A binder for this site had to cover greasy side chains while also satisfying the polar groups scattered among them. The target was a DUF1488 domain-containing protein from Oxalobacteraceae, and the sequence used may be just one domain of it. All structures and binding outcomes described here were computed, and none came from an experiment.

Target sequence: MNYSSRLPHLSDDGIAFTVVVDSVARECLITLQALVTLSSFKSEDTDNDMMEIFHAYEPNINGVARRLAAAGVAGNPLVLRPETFSPPRTM

Starting binder, an 80-residue minibinder: SVARALATAISRALAEPDARKARDALDFAQVQLIGLVANNPGVDKSLAKEIHRLITEAKKTGDFAGAKPRVDELLDRLVN

The two are predicted to dock like this:
């Protein structure tokens, strides 16, 4: 079992993390581009450290991941990209 | 519209009596607010950031009802 994957950690493609929905663990990845998008609202200038951005928005990131997992979105890992944060286009 | 739907979701979450449900809904809505600004250059970013800040403070204090009047005012300005 990959014990290091239970804690958020930087990987080649972003930050890997785990959420639990209905007692089932779901492996997730938030891309670096998605983290940069989130950082645009950060009040402090810490744009050099992706782990710091992740921790600043960790509840929000987990909330998105749990919602997608509960909705049955496929993928292993479940990938959070900039498009994941976008509401549907306005008409 | 998407912006109005998001504003409604935020306003309802601040009125939610179950604090855990309120926090969960607001966590999701804050990410959507960031996405709205990123994809819609006409949306007032400064106003959206202030709404985001007020939601963050409400989550820290647990005082959602206290935050609701000011957030509702800013949401109305954001969508119109």

The target's helices presented the aromatic rings of F41, Y57 and F85, along with V64 and the amide of N60, while a loop contributed S86, P87, P88, R89 and M91. At the start, binder helix 2 reached across much of this surface, and helix 3 lay against target F41. Each variant was built on the best design so far, called the reference, and compared with it.

## Variant 1: D27N+Q32F

Both edits lay in helix 2. Binder D27 rested on target P59 and had a backbone hydrogen bond to N60, while Q32 only grazed target F85 and P87. The variant ranked better and became the reference. N27 kept the aspartate's contacts, and F32 settled against target F85, S86 and P87. Added nonpolar contact was a plausible cause, but its effect could not be separated from the removal of charge at position 27.

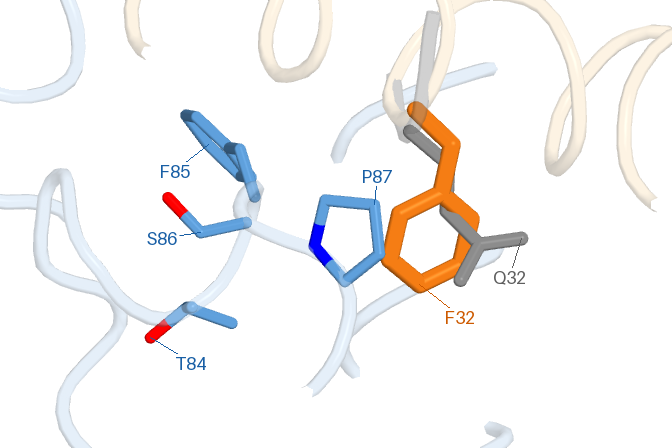
Q32F beside target T84, F85, S86 and P87, with the old side chain in gray, the new one in orange and target residues in blue. Only one of the repeated predictions is pictured each time, with dashes for its possible hydrogen bonds; a bond that most other predictions lack is treated as absent in the text.

## Variant 2: F32L

Leucine replaced the ring that lay against target F85, S86 and P87. The edit was predicted to be neutral, and F32 stayed. L32 merely brushed the same residues, suggesting that close aromatic packing was not essential here.

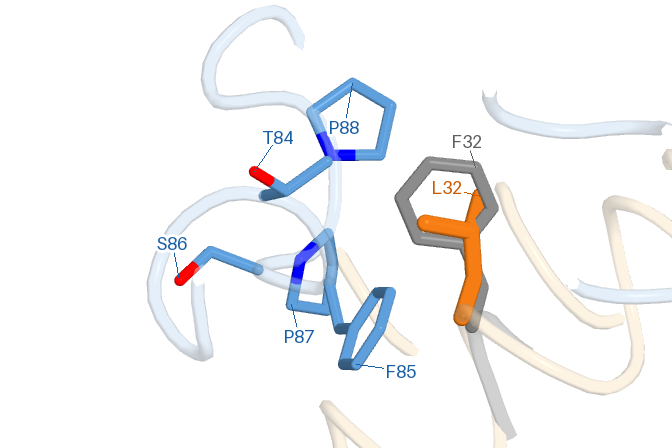
F32L with the target stretch from T84 to P88.

## Variant 3: K45H

Binder K45, in helix 3, leaned on target F41. With histidine in its place, the design ranked worse. H45 made no lasting contact with the target, perhaps because it lacked the reach of lysine's flexible chain.

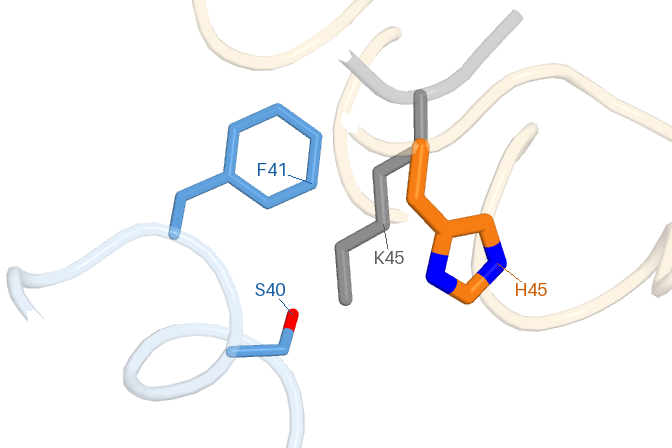
K45H near target S40 and F41.

## Variant 4: N39S

In helix 2, N39 formed a hydrogen bond to target S86. Serine was predicted to be harmless, though it was not carried forward. S39 had no persistent target contact, but binder L36 gained packing against target P87. Either the hydrogen bond was worth little or the new packing made up for it.

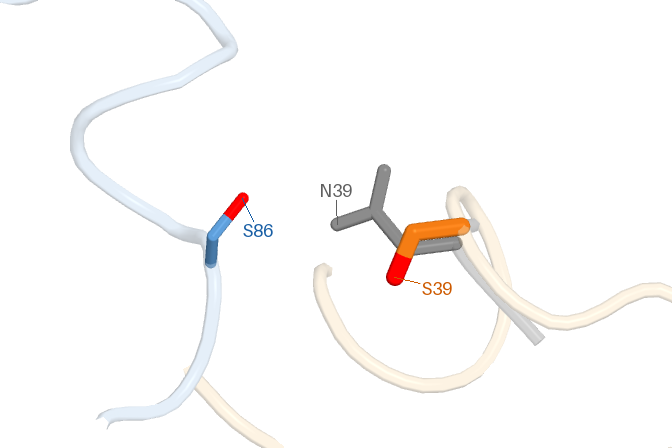
N39S next to target S86.

## Variant 5: K49L

K49 was another helix 3 lysine lying against target F41. The leucine variant was a far poorer predicted binder. It yielded no reliable bound arrangement, so contacts could not explain the loss.

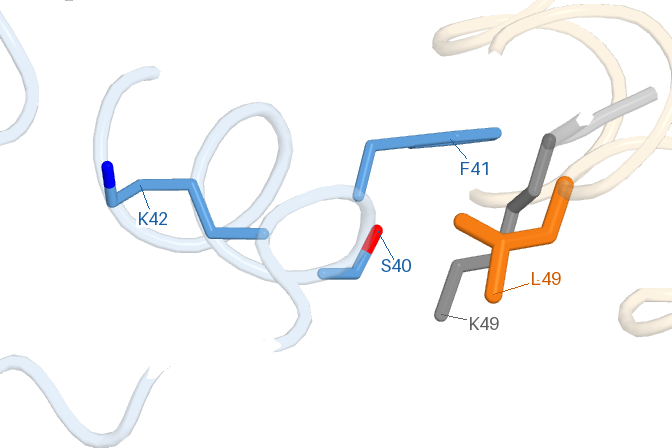
K49L with target S40, F41 and K42.

## Variant 6: V31G

Binder V31 sat in helix 2 against target N60, V64 and F85. Removing its side chain was predicted to be beneficial, and G31 joined the reference. The glycine hardly reached those residues, and binder I34 lost target T37, but binder F28, Q30 and L36 gained packing against target G63, N60 and P87, respectively. Glycine usually costs helix stability, yet here the smaller residue may have let its neighbors seat more closely.

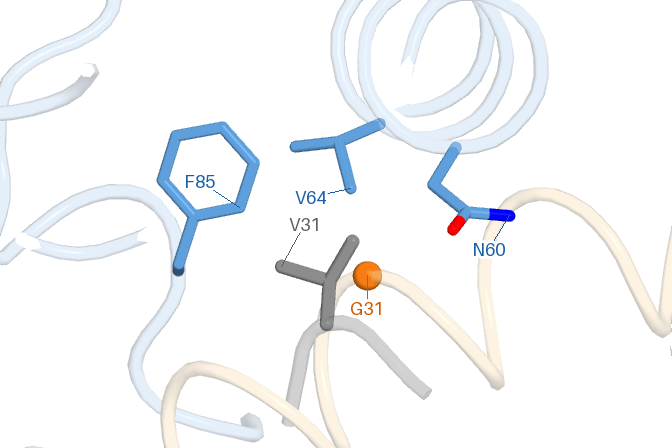
V31G facing target N60, V64 and F85.

## Variant 7: K59A

Binder K59, in helix 3, only skimmed target P59 and N60. The alanine variant ranked about level with the reference, which was retained. A59 had no steady partner on the target, consistent with a peripheral position.

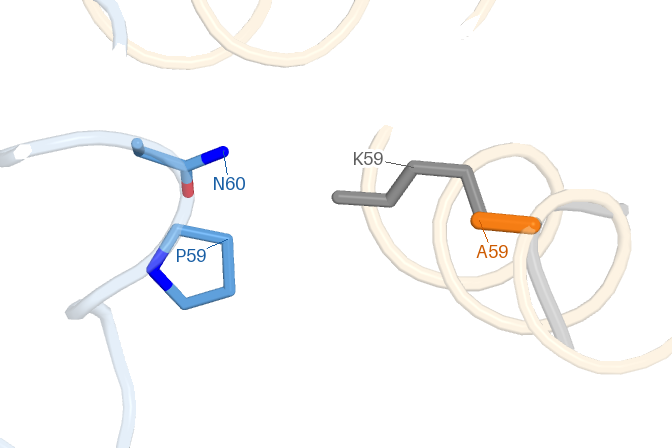
Binder K59A near target P59 and N60.

## Variant 8: N39T+H52V

Binder N39 hydrogen-bonded to target S86, while H52 in helix 3 touched target F41 and Y57 and hydrogen-bonded to N60. Together the edits were predicted to be strongly deleterious. T39 lost its hold on the target and V52 kept only F41, although binder K49 gained a hydrogen bond to target S43. Since losing the S86 bond had been tolerated in variant 4, H52V was the likelier cause, but it was not tested alone. Valine offered neither histidine's flat ring nor its hydrogen-bonding nitrogens.

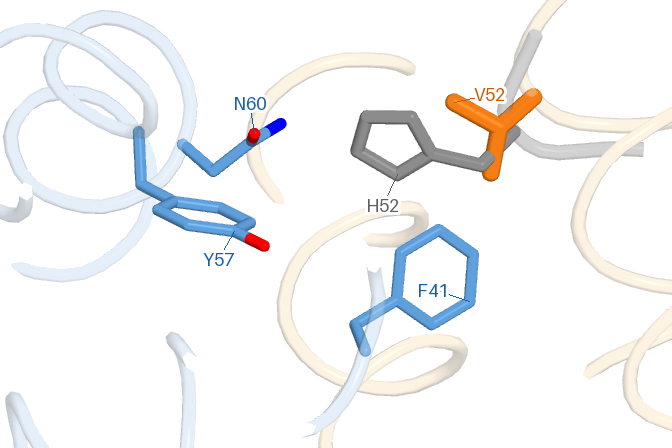
H52V among target F41, Y57 and N60.

## Variant 9: A48V

The methyl group of A48, in helix 3, met target F41. Valine made the design a poorer predicted binder. V48 still touched F41, but binder H52 lost its packing against target Y57, suggesting that the extra bulk disturbed the neighboring fit.

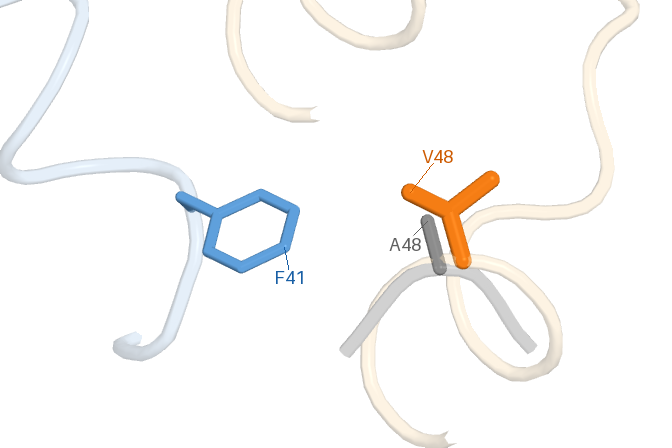
A48V against target F41.

## Variant 10: A48R

The same alanine beside target F41 was changed to arginine. This variant ranked far worse, and its placement on the target could not be modelled with confidence. A long, charged side chain probably could not fit where a methyl group had sat.

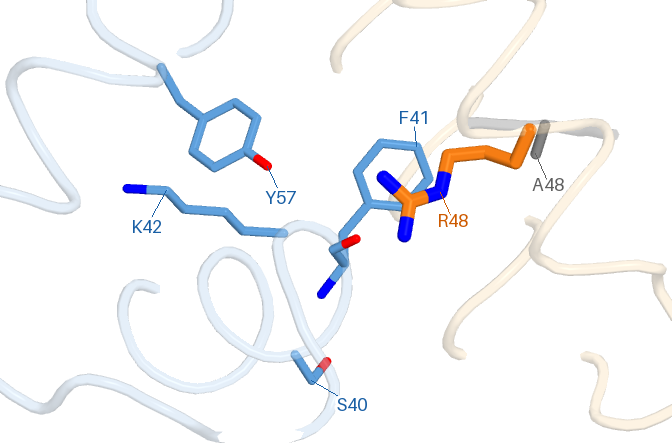
A48R laid onto the reference pose, with target S40, F41, K42 and Y57.

## Variant 11: F32I+K59L

In the current reference, binder F32 covered target F85 through P88 as well as M91, while K59 lightly touched target P59 and N60. The pair was predicted to be neutral and was not adopted. I32 kept F85 and P87, and L59 made no stable contact. Binder N39 gained packing against target S86, whereas A9 and F28 lost target M91 and L36 lost P87. Position 32 again appeared to accept an aliphatic side chain.

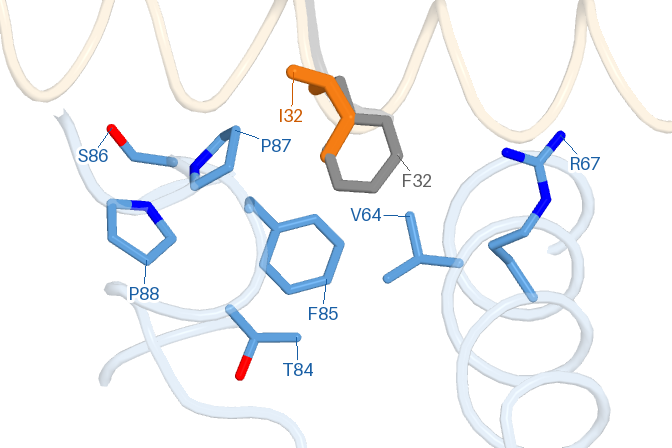
F32I with target V64, R67 and T84 through P88.

## Variant 12: A5L+A48I

Binder A5, in helix 1, scarcely reached target R89 and M91, and A48 sat against target F41. Enlarging both was predicted to be very harmful. L5 packed against M91 and I48 against F41. Binder I34 and A38 gained target N60 and T37, respectively, while A9 and F28 lost M91 and Q30 lost its packing against N60. Crowding at position 48 would fit the earlier results, though A5L may have contributed.

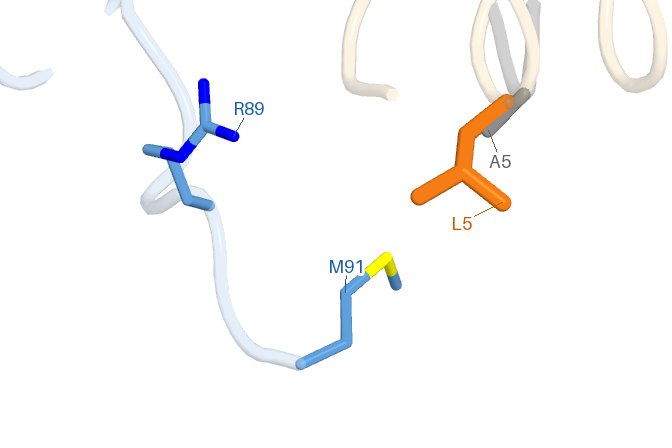
A5L near target R89 and M91.

## Variant 13: N27Y

Binder N27 rested on target P59 and had a backbone hydrogen bond to N60. Tyrosine ranked far worse. Y27 preserved both interactions, but binder F28 lost target V64, and Q30 lost its hydrogen bond and packing with N60. The large ring may have shifted this part of helix 2, at its neighbors' expense.

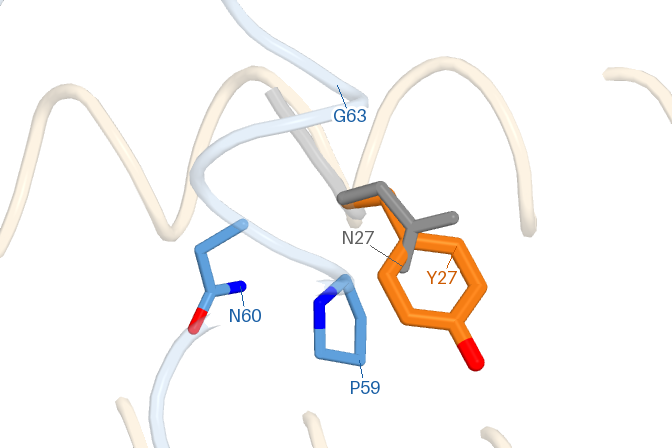
N27Y beside target P59, N60 and G63.

## Variant 14: V2E

Near the start of helix 1, V2 touched target R89. Glutamate left the ranking essentially unchanged, so valine remained. E2 packed against target P87 and R89 and formed a salt bridge with R89. The cost of drawing charged groups out of water may have cancelled their attraction.

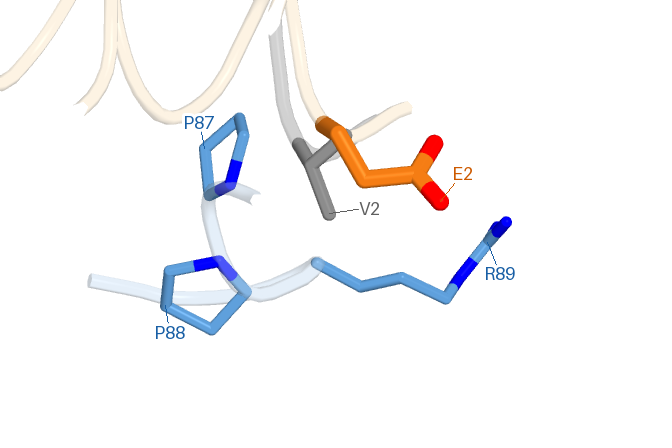
V2E with target P87, P88 and R89.

## Variant 15: F32P

Proline replaced the helix 2 ring that covered target F85 through P88 and M91. The result was a much poorer predicted binder, with no dependable model of the complex. Because proline lacks the backbone amide hydrogen that a helix uses, a distorted helix 2 was the likely explanation, especially as other replacements for the ring had been tolerated.

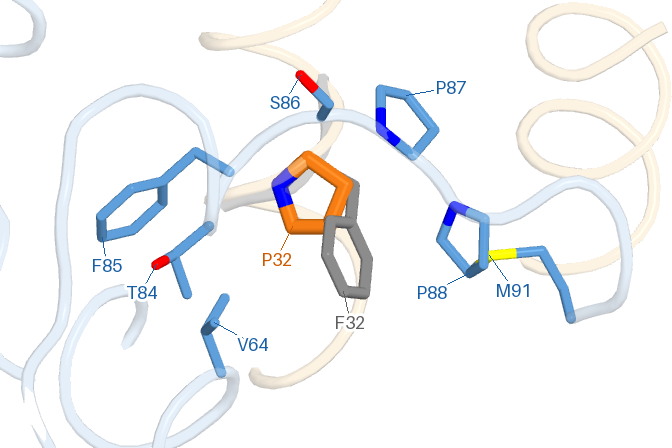
F32P laid onto the reference pose, with target V64, T84 through P88 and M91.

## Variant 16: Q30Y+F32I

In helix 2, Q30 both packed against and hydrogen-bonded to target N60, while F32 lay on target F85 and the adjoining loop. The combination was predicted to be severely deleterious, and its binding geometry was uncertain. F32I had been tolerated in variant 11, so suspicion fell on exchanging the Q30 amide for a bulky ring, although no variant isolated that edit.

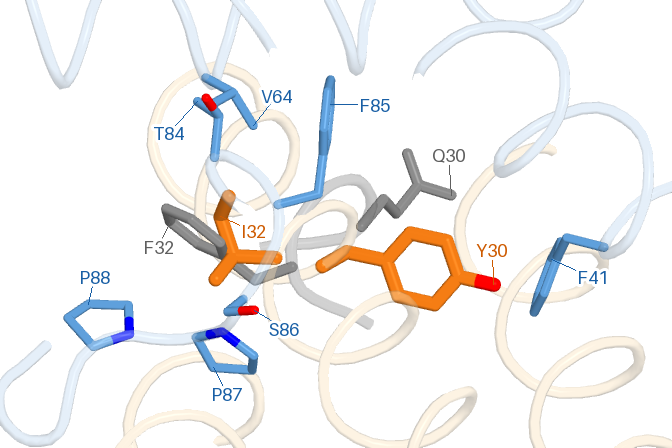
Q30Y+F32I laid onto the reference pose, with target F41, V64 and T84 through P88.

## Variant 17: A48L

Leucine took the place of the helix 3 alanine that met target F41. The design ranked far worse. Despite its size, L48 made only glancing contact with F41. Binder K49 lost a hydrogen bond to the backbone of target K42, while I34 and A38 gained target N60 and T37, as in variant 12. The repeated pattern suggested that bulk here pushed the binder into a less favorable position.

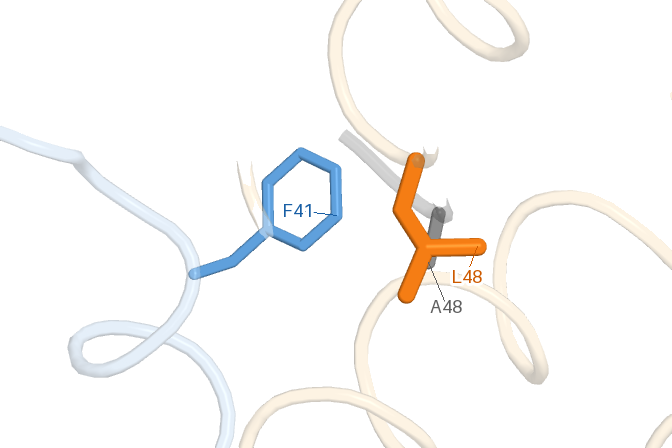
A48L beside target F41.

## Variant 18: A29L

Binder A29, in helix 2, had no regular contact with the target. Leucine was predicted to be helpful and was kept. L29 just reached target M91, binder L6 gained packing against target P87, and F28 lost M91. These small changes did not clearly explain the gain, though leucine may have adjusted how helices 1 and 2 met the loop.

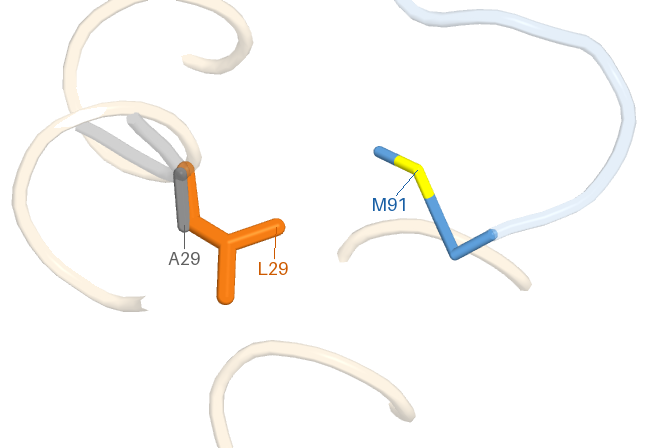
A29L near target M91.

## The final design and the target's preferences

The best design overall was variant 18, carrying D27N+A29L+V31G+Q32F. It ranked far better than the start, and its interface was predicted with confidence.

Final sequence: SVARALATAISRALAEPDARKARDALNFLQGFLIGLVANNPGVDKSLAKEIHRLITEAKKTGDFAGAKPRVDELLDRLVN

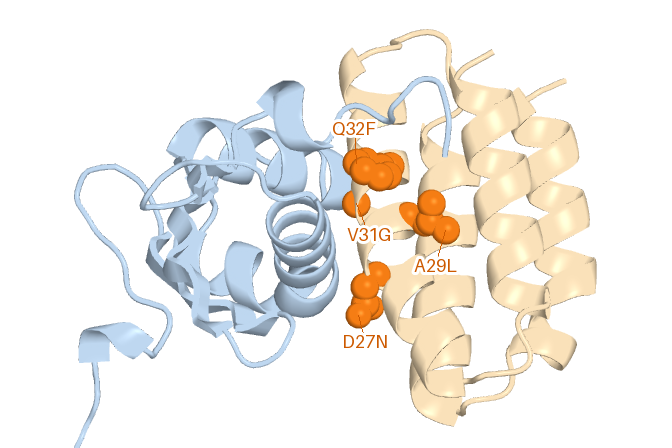
The whole final complex, with the target in pale blue, the binder in pale orange and side chains that differ from the start as orange spheres.

The predictions favored a close fit around target F41, supplied by binder I34, V37, K45, A48, K49 and H52. Alanine was preferred at position 48, where every variant with a larger residue ranked worse. Lysine was preferred over histidine at 45 and leucine at 49, plausibly because it combines a hydrocarbon stem with a polar tip. In the final model both lysines touched F41 and hydrogen-bonded to the target backbone, and K45 formed a salt bridge with target E44.

Around target N60 and V64, the favored arrangement had hydrogen-bonding side chains at binder Q30 and H52, a compact residue at 27 and glycine at 31, with F28 packed alongside. Toward target F85 and the loop, binder position 32 accepted phenylalanine, leucine or isoleucine, and leucine was favored over alanine at 29. Positions 2, 39 and 59 were indifferent to the single edits tried. The predictions argued chiefly against bulk at 48, tyrosine at 27, leucine at 49 and proline at 32, and, less certainly, against giving up the polar side chains that met target N60.